# Fitting a nanobody to a bacterial phosphatase-domain protein

How can a binder cover nonpolar groups when charged side chains stand right beside them? Burying hydrocarbon is generally favorable, but taking water away from a charge is costly unless a polar partner replaces it. That is the problem posed by the surface of this target, a bacterial tyrosine-specific protein phosphatase domain-containing protein.

Target sequence: MRQPKWVKKGLLARSNRPGYPDRDVSLETVDEWIDRVKEMGIKSIICLLTDEQLEYYAGVPGGLIERYRQRGLTVKHIPITDPAHDPQGWRELEESLDLIYRAFECLPKPVLVHCSAGIDRTGEAIRYIMERSGVKPPRNTKGR

Starting nanobody: EVQLVESGGGLVQAGGSLRLSCVASGITIENSFMAWYRQPPGNERDWVATIDGTSTAYADSVKGRFTVSRDNAKNTLYLQMNSLEPEDTATYYCWDIDRNIWGQGTLVTVSS

Folding the sequences together gives this model.
């Protein structure tokens, strides 16, 4: 189970989605997960769920992403096909790593990254963010 | 040609205000994930503000003084800067995060 936990304390965290593995998740379950995340001091979420996986939160008024925002979190949604369901998801993930890193740069810290199980998509995103975290911004690569 | 062009920088007294503009051409920035960054002289580049659709976020150092907004009709991103302090002196850059495109920057100098 990939409960919310630090990858780098005060900066970057990871998790599975609220209520995993249930596919009909209540507002109460979502709010309890958000309470836990906020107690860690998390300010922003990068959410990698597909629109189909967001339908698991049909019981949450306004949906999961809007609930995060209502609870005071900044959210970037970057939908990536779940590789466990479709191998095409590995290519989408690879193609999205730079965008995920750019989102991490521009969101209030600490940032939490989650997908569904918190393993494949989240694991690669975290690895990439950590690999990139010492690299100077594009001032030198785009004529800056 | 795809470009982001910042303008509105200049010399201003402490306590003053400026509005920076970032005009996009060759792309439409409606609802784009965008940010303002600044680079103080001799220092690393710092995040200032982010806008994604209608959602905004700000660095603690500028919260309450700076406002990011977008005018879709003019294809322009704005940064309204109020109550300027000498520490706000920097070159300000806009960034289309979705497309990874940076502007050239506009210099803001805040004198005491």
């Amino acid at each position: 189970m990939r409960q919310p936990k630090w990858v780098k304390k005060g900066l970057l965290a990871r998790s599975n989605r609220p209520g995993y593995p249930d596919r009909d998740v209540s507002l109460e379950t979502v709010d309890e997960w958000i309470d836990r995340v906020k107690e860690m001091g998390i300010k922003s979420i990068i959410c990698l769920l597909t629109d189909e996986q967001l339908e698991y939160y049909a019981g949450v008024p306004g949906g999961l992403i809007e609930r995060y925002r209502q609870r005071g979190l900044t959210v970037k949604h970057i939908p990536i096909t779940d590789p466990a369901h479709d191998p095409q998801g590995w290519r989408e993930l690879e193609e999205s790593l730079d965008l995920i890193y750019r989102a991490f740069e521009c969101l209030p810290k600490p940032v939490l990254v989650h997908c569904s199980a918190g393993i494949d998509r989240t694991g690669e995103a975290i690895r990439y963010i950590m690999e990139r975290s010492g690299v100077k911004p594009p001032r030198n690569t785009k004529g800056r | 040609e795809v470009q982001l062009v910042e303008s509105g920088g200049g010399l201003v007294q402490a306590g003053g205000s400026l509005r920076l503009s970032c005009v996009a051409s060759g792309i439409t920035i409606e609802n784009s994930f965008m940010a303002w960054y600044r680079q103080p002289p001799g220092n690393e580049r710092d995040w200032v503000a982010t806008i994604d659709g209608t959602s905004t976020a700000y660095a603690d150092s500028v919260k309450g003084r700076f406002t990011v907004s977008r005018d879709n009709a003019k294809n322009t991103l704005y940064l309204q800067m109020n109550s300027l302090e000498p520490e706000d002196t920097a070159t300000y850059y806009c960034w289309d995060i979705d497309r990874n495109i940076w502007g050239q920057g506009t210099l803001v100098t805040v004198s005491s």

Every structure and binding verdict here is computed, and none is measured. Residues are numbered sequentially along each chain, not by an antibody scheme. Each design is made from, and compared with, the best so far, called the incumbent.

## The nanobody's binding loops

What does D52Q/W95M do, removing a charge from the binder's CDR2 and a large ring from its CDR3?

The pair is predicted to impair binding. Neither this design nor the starting nanobody can be placed reliably on the target, so contacts offer no explanation, and the loss cannot be assigned to either edit.

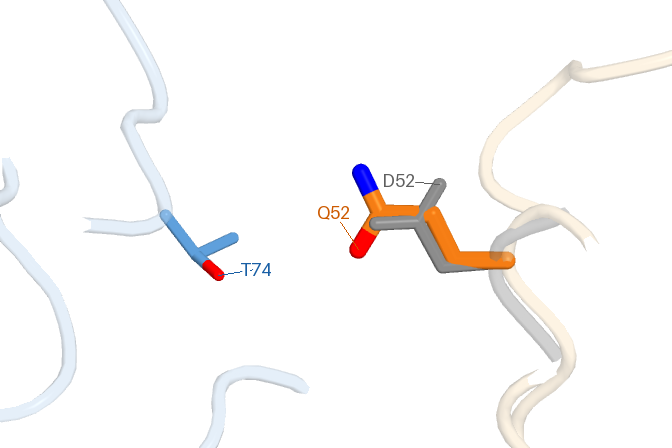
D52Q near target T74, with the old binder laid onto the new pose, the old side chain gray, the new one orange and target residues blue. Each close-up shows one of several predicted models, with close polar atoms joined by dashes; some don't hold up in repeat predictions, and the text doesn't count them.

How does W95M fare alone?

It underperforms in silico, again without a dependable binding mode. Exchanging tryptophan for the slimmer methionine is enough to set the starting sequence back, although this says nothing about D52Q alone.

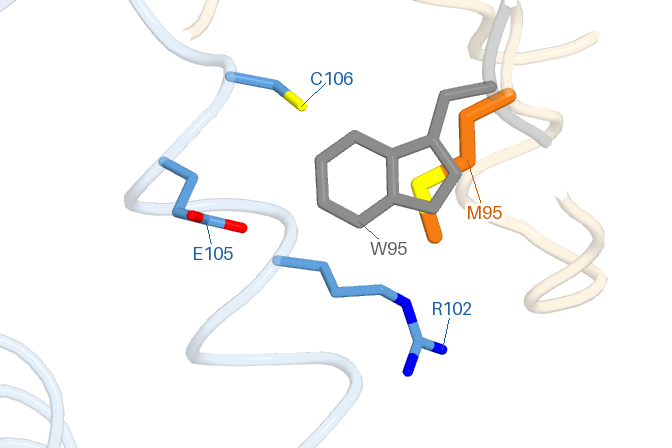
W95M with target R102, E105 and C106.

What follows from F33D in CDR1?

Predicted affinity decreases. Aspartate replaces a broad nonpolar ring with a small charge that is costly to bury. That could account for the loss, but the placement is too uncertain to confirm it.

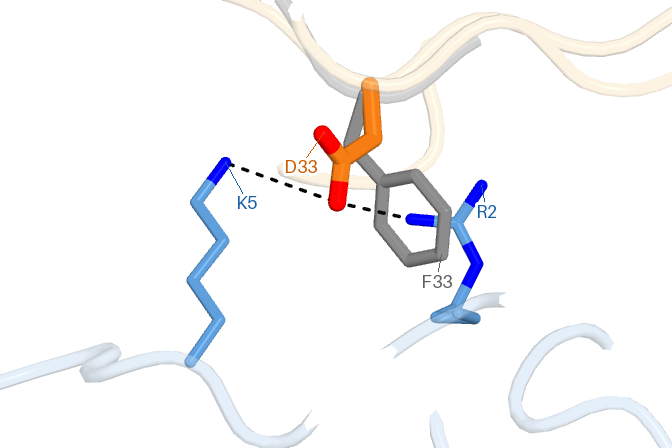
F33D with target R2 and K5, the old binder laid onto the new pose.

How does I97T in CDR3 compare with the incumbent?

It is a poorer predicted binder. Threonine keeps isoleucine's branching near the backbone but is smaller and carries a hydroxyl. The position may prefer hydrocarbon, though there are no trustworthy contacts to consult.

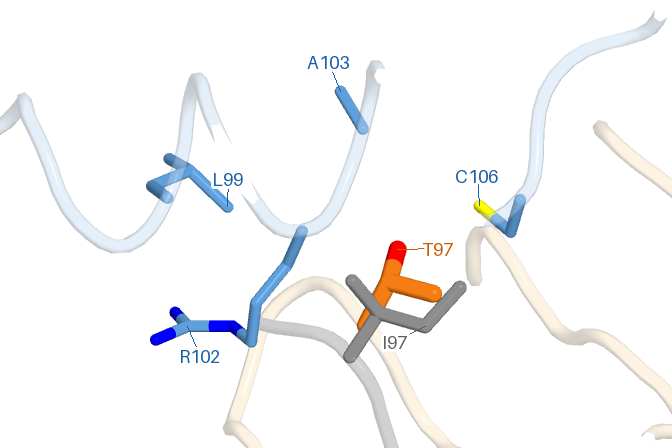
I97T with target L99, R102, A103 and C106.

What happens when T54P puts a proline in CDR2?

Predicted affinity is essentially unchanged, and the edit is not kept. Proline restricts the backbone and removes its amide hydrogen, yet the binding mode is as unresolved as before.

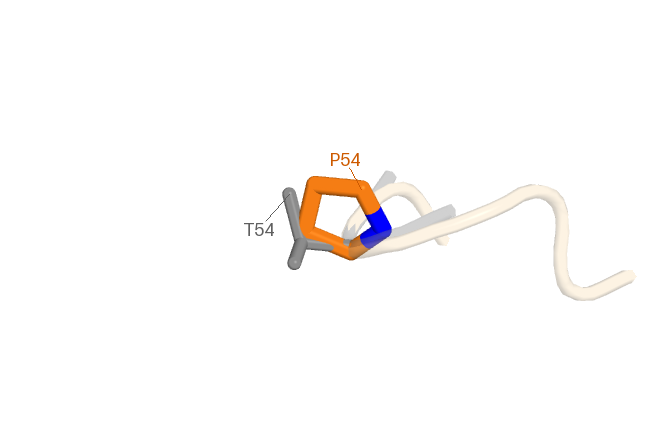
T54P, with no target residue close enough to be drawn.

What is the effect of N100M in CDR3?

The calculation disfavors it. A short polar amide gives way to a longer nonpolar chain, but with neither design docked convincingly, no particular interaction explains the result.

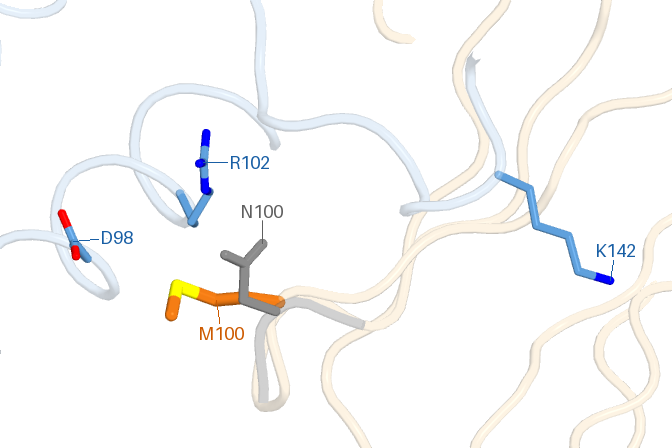
N100M with the target's D98, R102 and K142.

Does reversing a CDR2 charge with D52R make a difference?

It is predicted to impair binding. Arginine changes length as well as charge, and the uncertain structures cannot separate those effects.

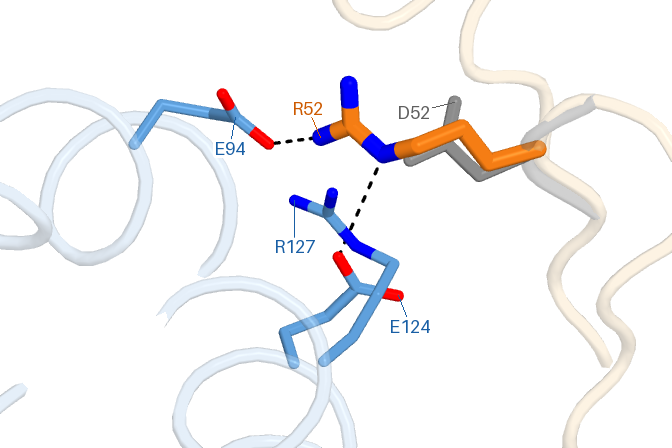
D52R with target E94, E124 and R127, the old binder laid onto the new pose.

How does T50Y, at the start of CDR2, perform?

This design underperforms in silico, so the starting sequence remains the incumbent. Tyrosine may be too bulky for a place held by threonine, although that is conjecture without a settled pose.

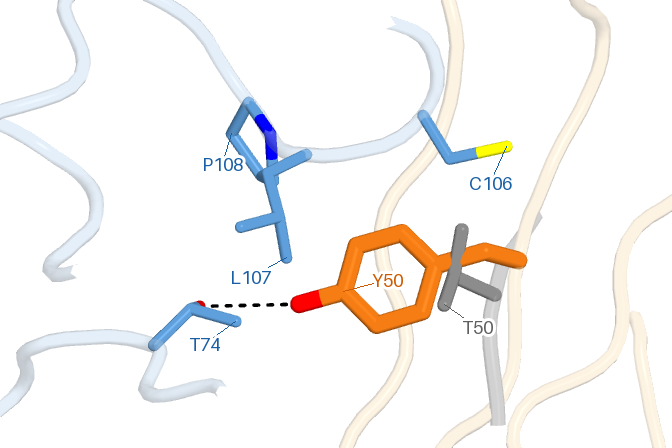
T50Y with target T74, C106, L107 and P108.

## The target's helix and adjoining loop

What comes of A57F/I97L, which adds a ring to CDR2 and moves a side-chain branch in CDR3?

Predicted affinity increases, and this design becomes the incumbent. The nanobody now takes up a well-defined position. Its F57 rests against P108 in a target loop, while its L97 meets target K76 on a strand and A103 on a helix.

Aromatic rings pair well with proline, and leucine suits both alanine's methyl group and the hydrocarbon stem of lysine. These contacts plausibly anchor the two loops, but the edits arrive together, so neither can take the credit alone.

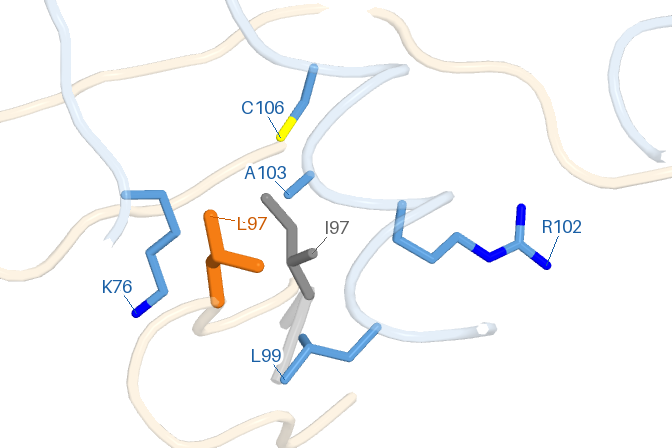
I97L with target K76, L99, R102, A103 and C106.

With A57F/I97L carried forward, what does N100T do in CDR3?

It gives a poorer predicted binder. The incumbent's N100 lies against target L99 on the helix, whereas with threonine the whole pose becomes uncertain. Branching next to the backbone may disturb a loop shape that asparagine allows.

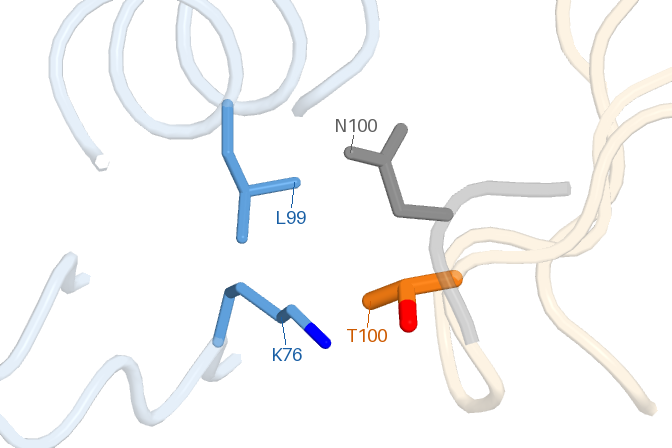
N100T with target K76 and L99.

And how does N100M behave in this background?

It is disfavored by the calculation, as it was in the starting sequence. The pose that holds binder N100 against target L99 gives way to an unreliable one. Methionine is unbranched, so branching cannot explain both replacements. A likelier inference is that asparagine's compact amide or backbone preferences suit CDR3, even beside a nonpolar partner.

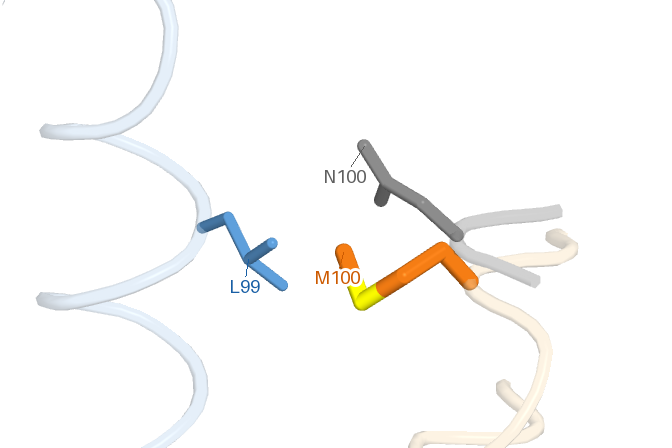
N100M with target L99.

## The target's strand

What does D52Q in CDR2 do when added to A57F/I97L?

It is predicted to improve binding and joins the incumbent. Binder D52 only grazes target T74, whereas Q52 forms a hydrogen bond to it. Glutamine reaches one carbon farther and can both donate and accept hydrogen bonds, which may let it meet the strand without the cost of burying a charge.

Elsewhere, backbone hydrogen bonds appear between binder R45 and target R102 and between binder L97 and target K76. Binder D98 loses its salt bridge to that same lysine. The gain may therefore reflect adjustments across the interface.

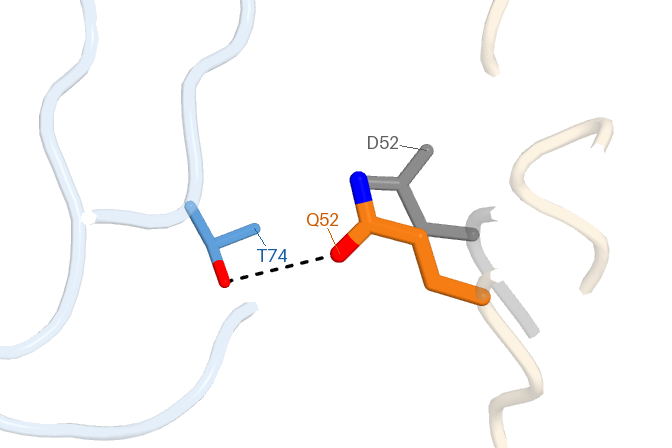
D52Q with target T74.

## Around target R102 and P108

How does W95M in CDR3 fare on top of D52Q/A57F/I97L?

It outperforms the incumbent in silico by a wide margin and is kept. Binder W95 contacts target L99 and R102, while M95 retains only R102, and the nanobody shifts. Binder Y37 and T50 now settle against target C106, and binder F33 moves from target T74 to K76. Binder R45 gives up its backbone hydrogen bond to target R102, and binder L97 stops packing against target K76.

The smaller, flexible methionine may let the surrounding surface seat more closely around C106. The same edit is disfavored in the starting sequence, both alone and with D52Q, so its predicted benefit appears to depend on A57F/I97L.

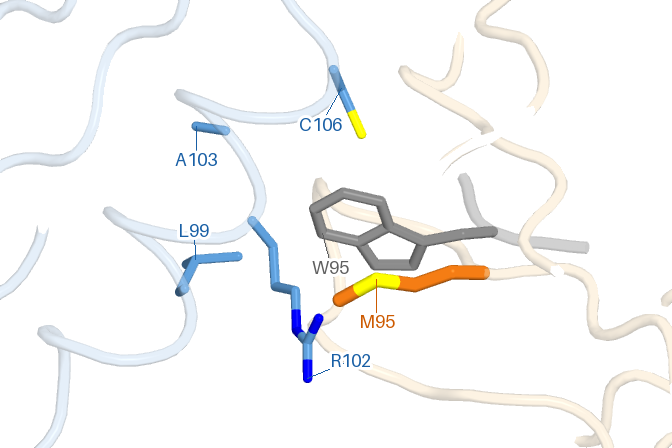
W95M with target L99, R102, A103 and C106.

What happens when F57R exchanges the CDR2 ring for a positive charge?

Predicted affinity decreases sharply. The incumbent's F57 lies against target T74 and P108, but with arginine the nanobody no longer has a reliable placement. A flexible, charged chain is probably a poor substitute for a flat nonpolar face here. This supports a role for F57 without showing how much of the earlier paired gain it supplies.

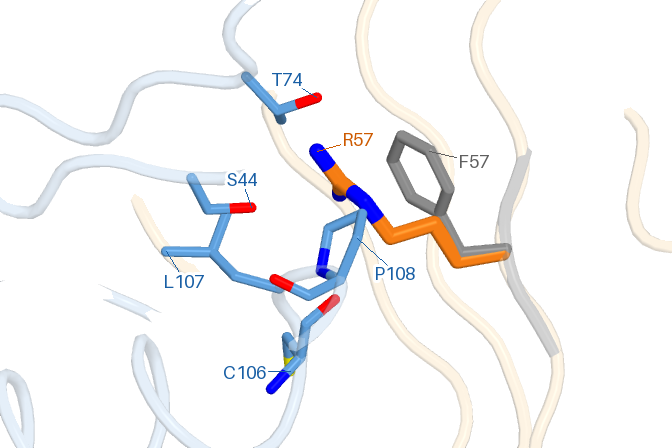
F57R with target S44, T74, C106, L107 and P108, the variant laid onto the earlier design's pose.

How does M95L, a swap between similarly sized nonpolar residues in CDR3, turn out?

It is predicted to impair binding, so methionine stays. Binder M95 sits against target R102, which L95 scarcely reaches. Binder L97 gains contacts with target K76 and L99, but these evidently do not compensate. In this pose, an unbranched chain may offer reach that leucine lacks without the bulk of tryptophan.

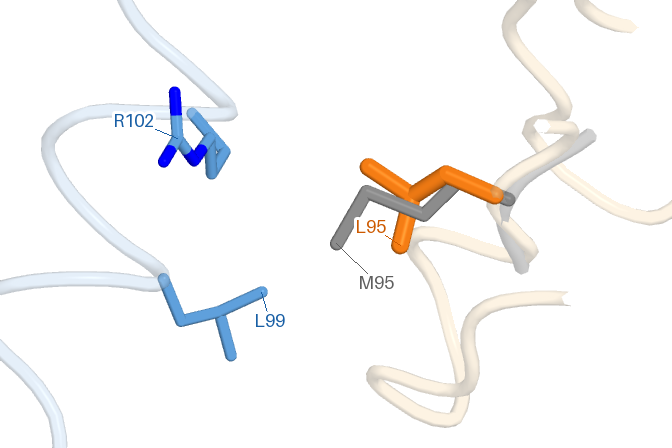
M95L with target L99 and R102.

## The whole interface

The best design overall is D52Q/A57F/W95M/I97L, a far better predicted binder than the start, with a confidently modelled interface.

Final sequence: EVQLVESGGGLVQAGGSLRLSCVASGITIENSFMAWYRQPPGNERDWVATIQGTSTFYADSVKGRFTVSRDNAKNTLYLQMNSLEPEDTATYYCMDLDRNIWGQGTLVTVSS

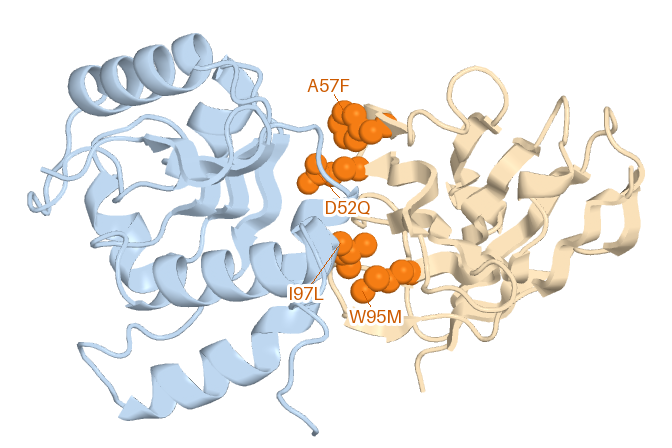
The final complex, with the target pale blue, the binder pale orange and the side chains that differ from the start as orange spheres.

The predictions favor a largely nonpolar cover around target C106. Binder F33, T50 and L97 all touch it, as do framework residues Y37 and W47. To one side, aromatic binder F57 spans target T74 and P108. Along the helix, flexible binder M95 and framework W102 lie against target R102, while binder N100 meets target L99.

Polar partners complete the fit. Binder Q52 now hydrogen-bonds to the backbone of target V75, binder T50 to the backbone of target C106, and binder Y37 to target E105. The salt bridge between binder D98 and target K76 is also present in the final model.

For this target, the calculations thus favor a binder with an aromatic ring at 57 and leucine at 97 and, once those are in place, a neutral amide at 52 and a slender nonpolar chain at 95. They disfavor arginine at 57, tryptophan or leucine at 95 in that setting, and threonine or methionine in place of N100. On weaker evidence, from designs with unresolved poses, they also argue against F33D, T50Y, D52R and I97T.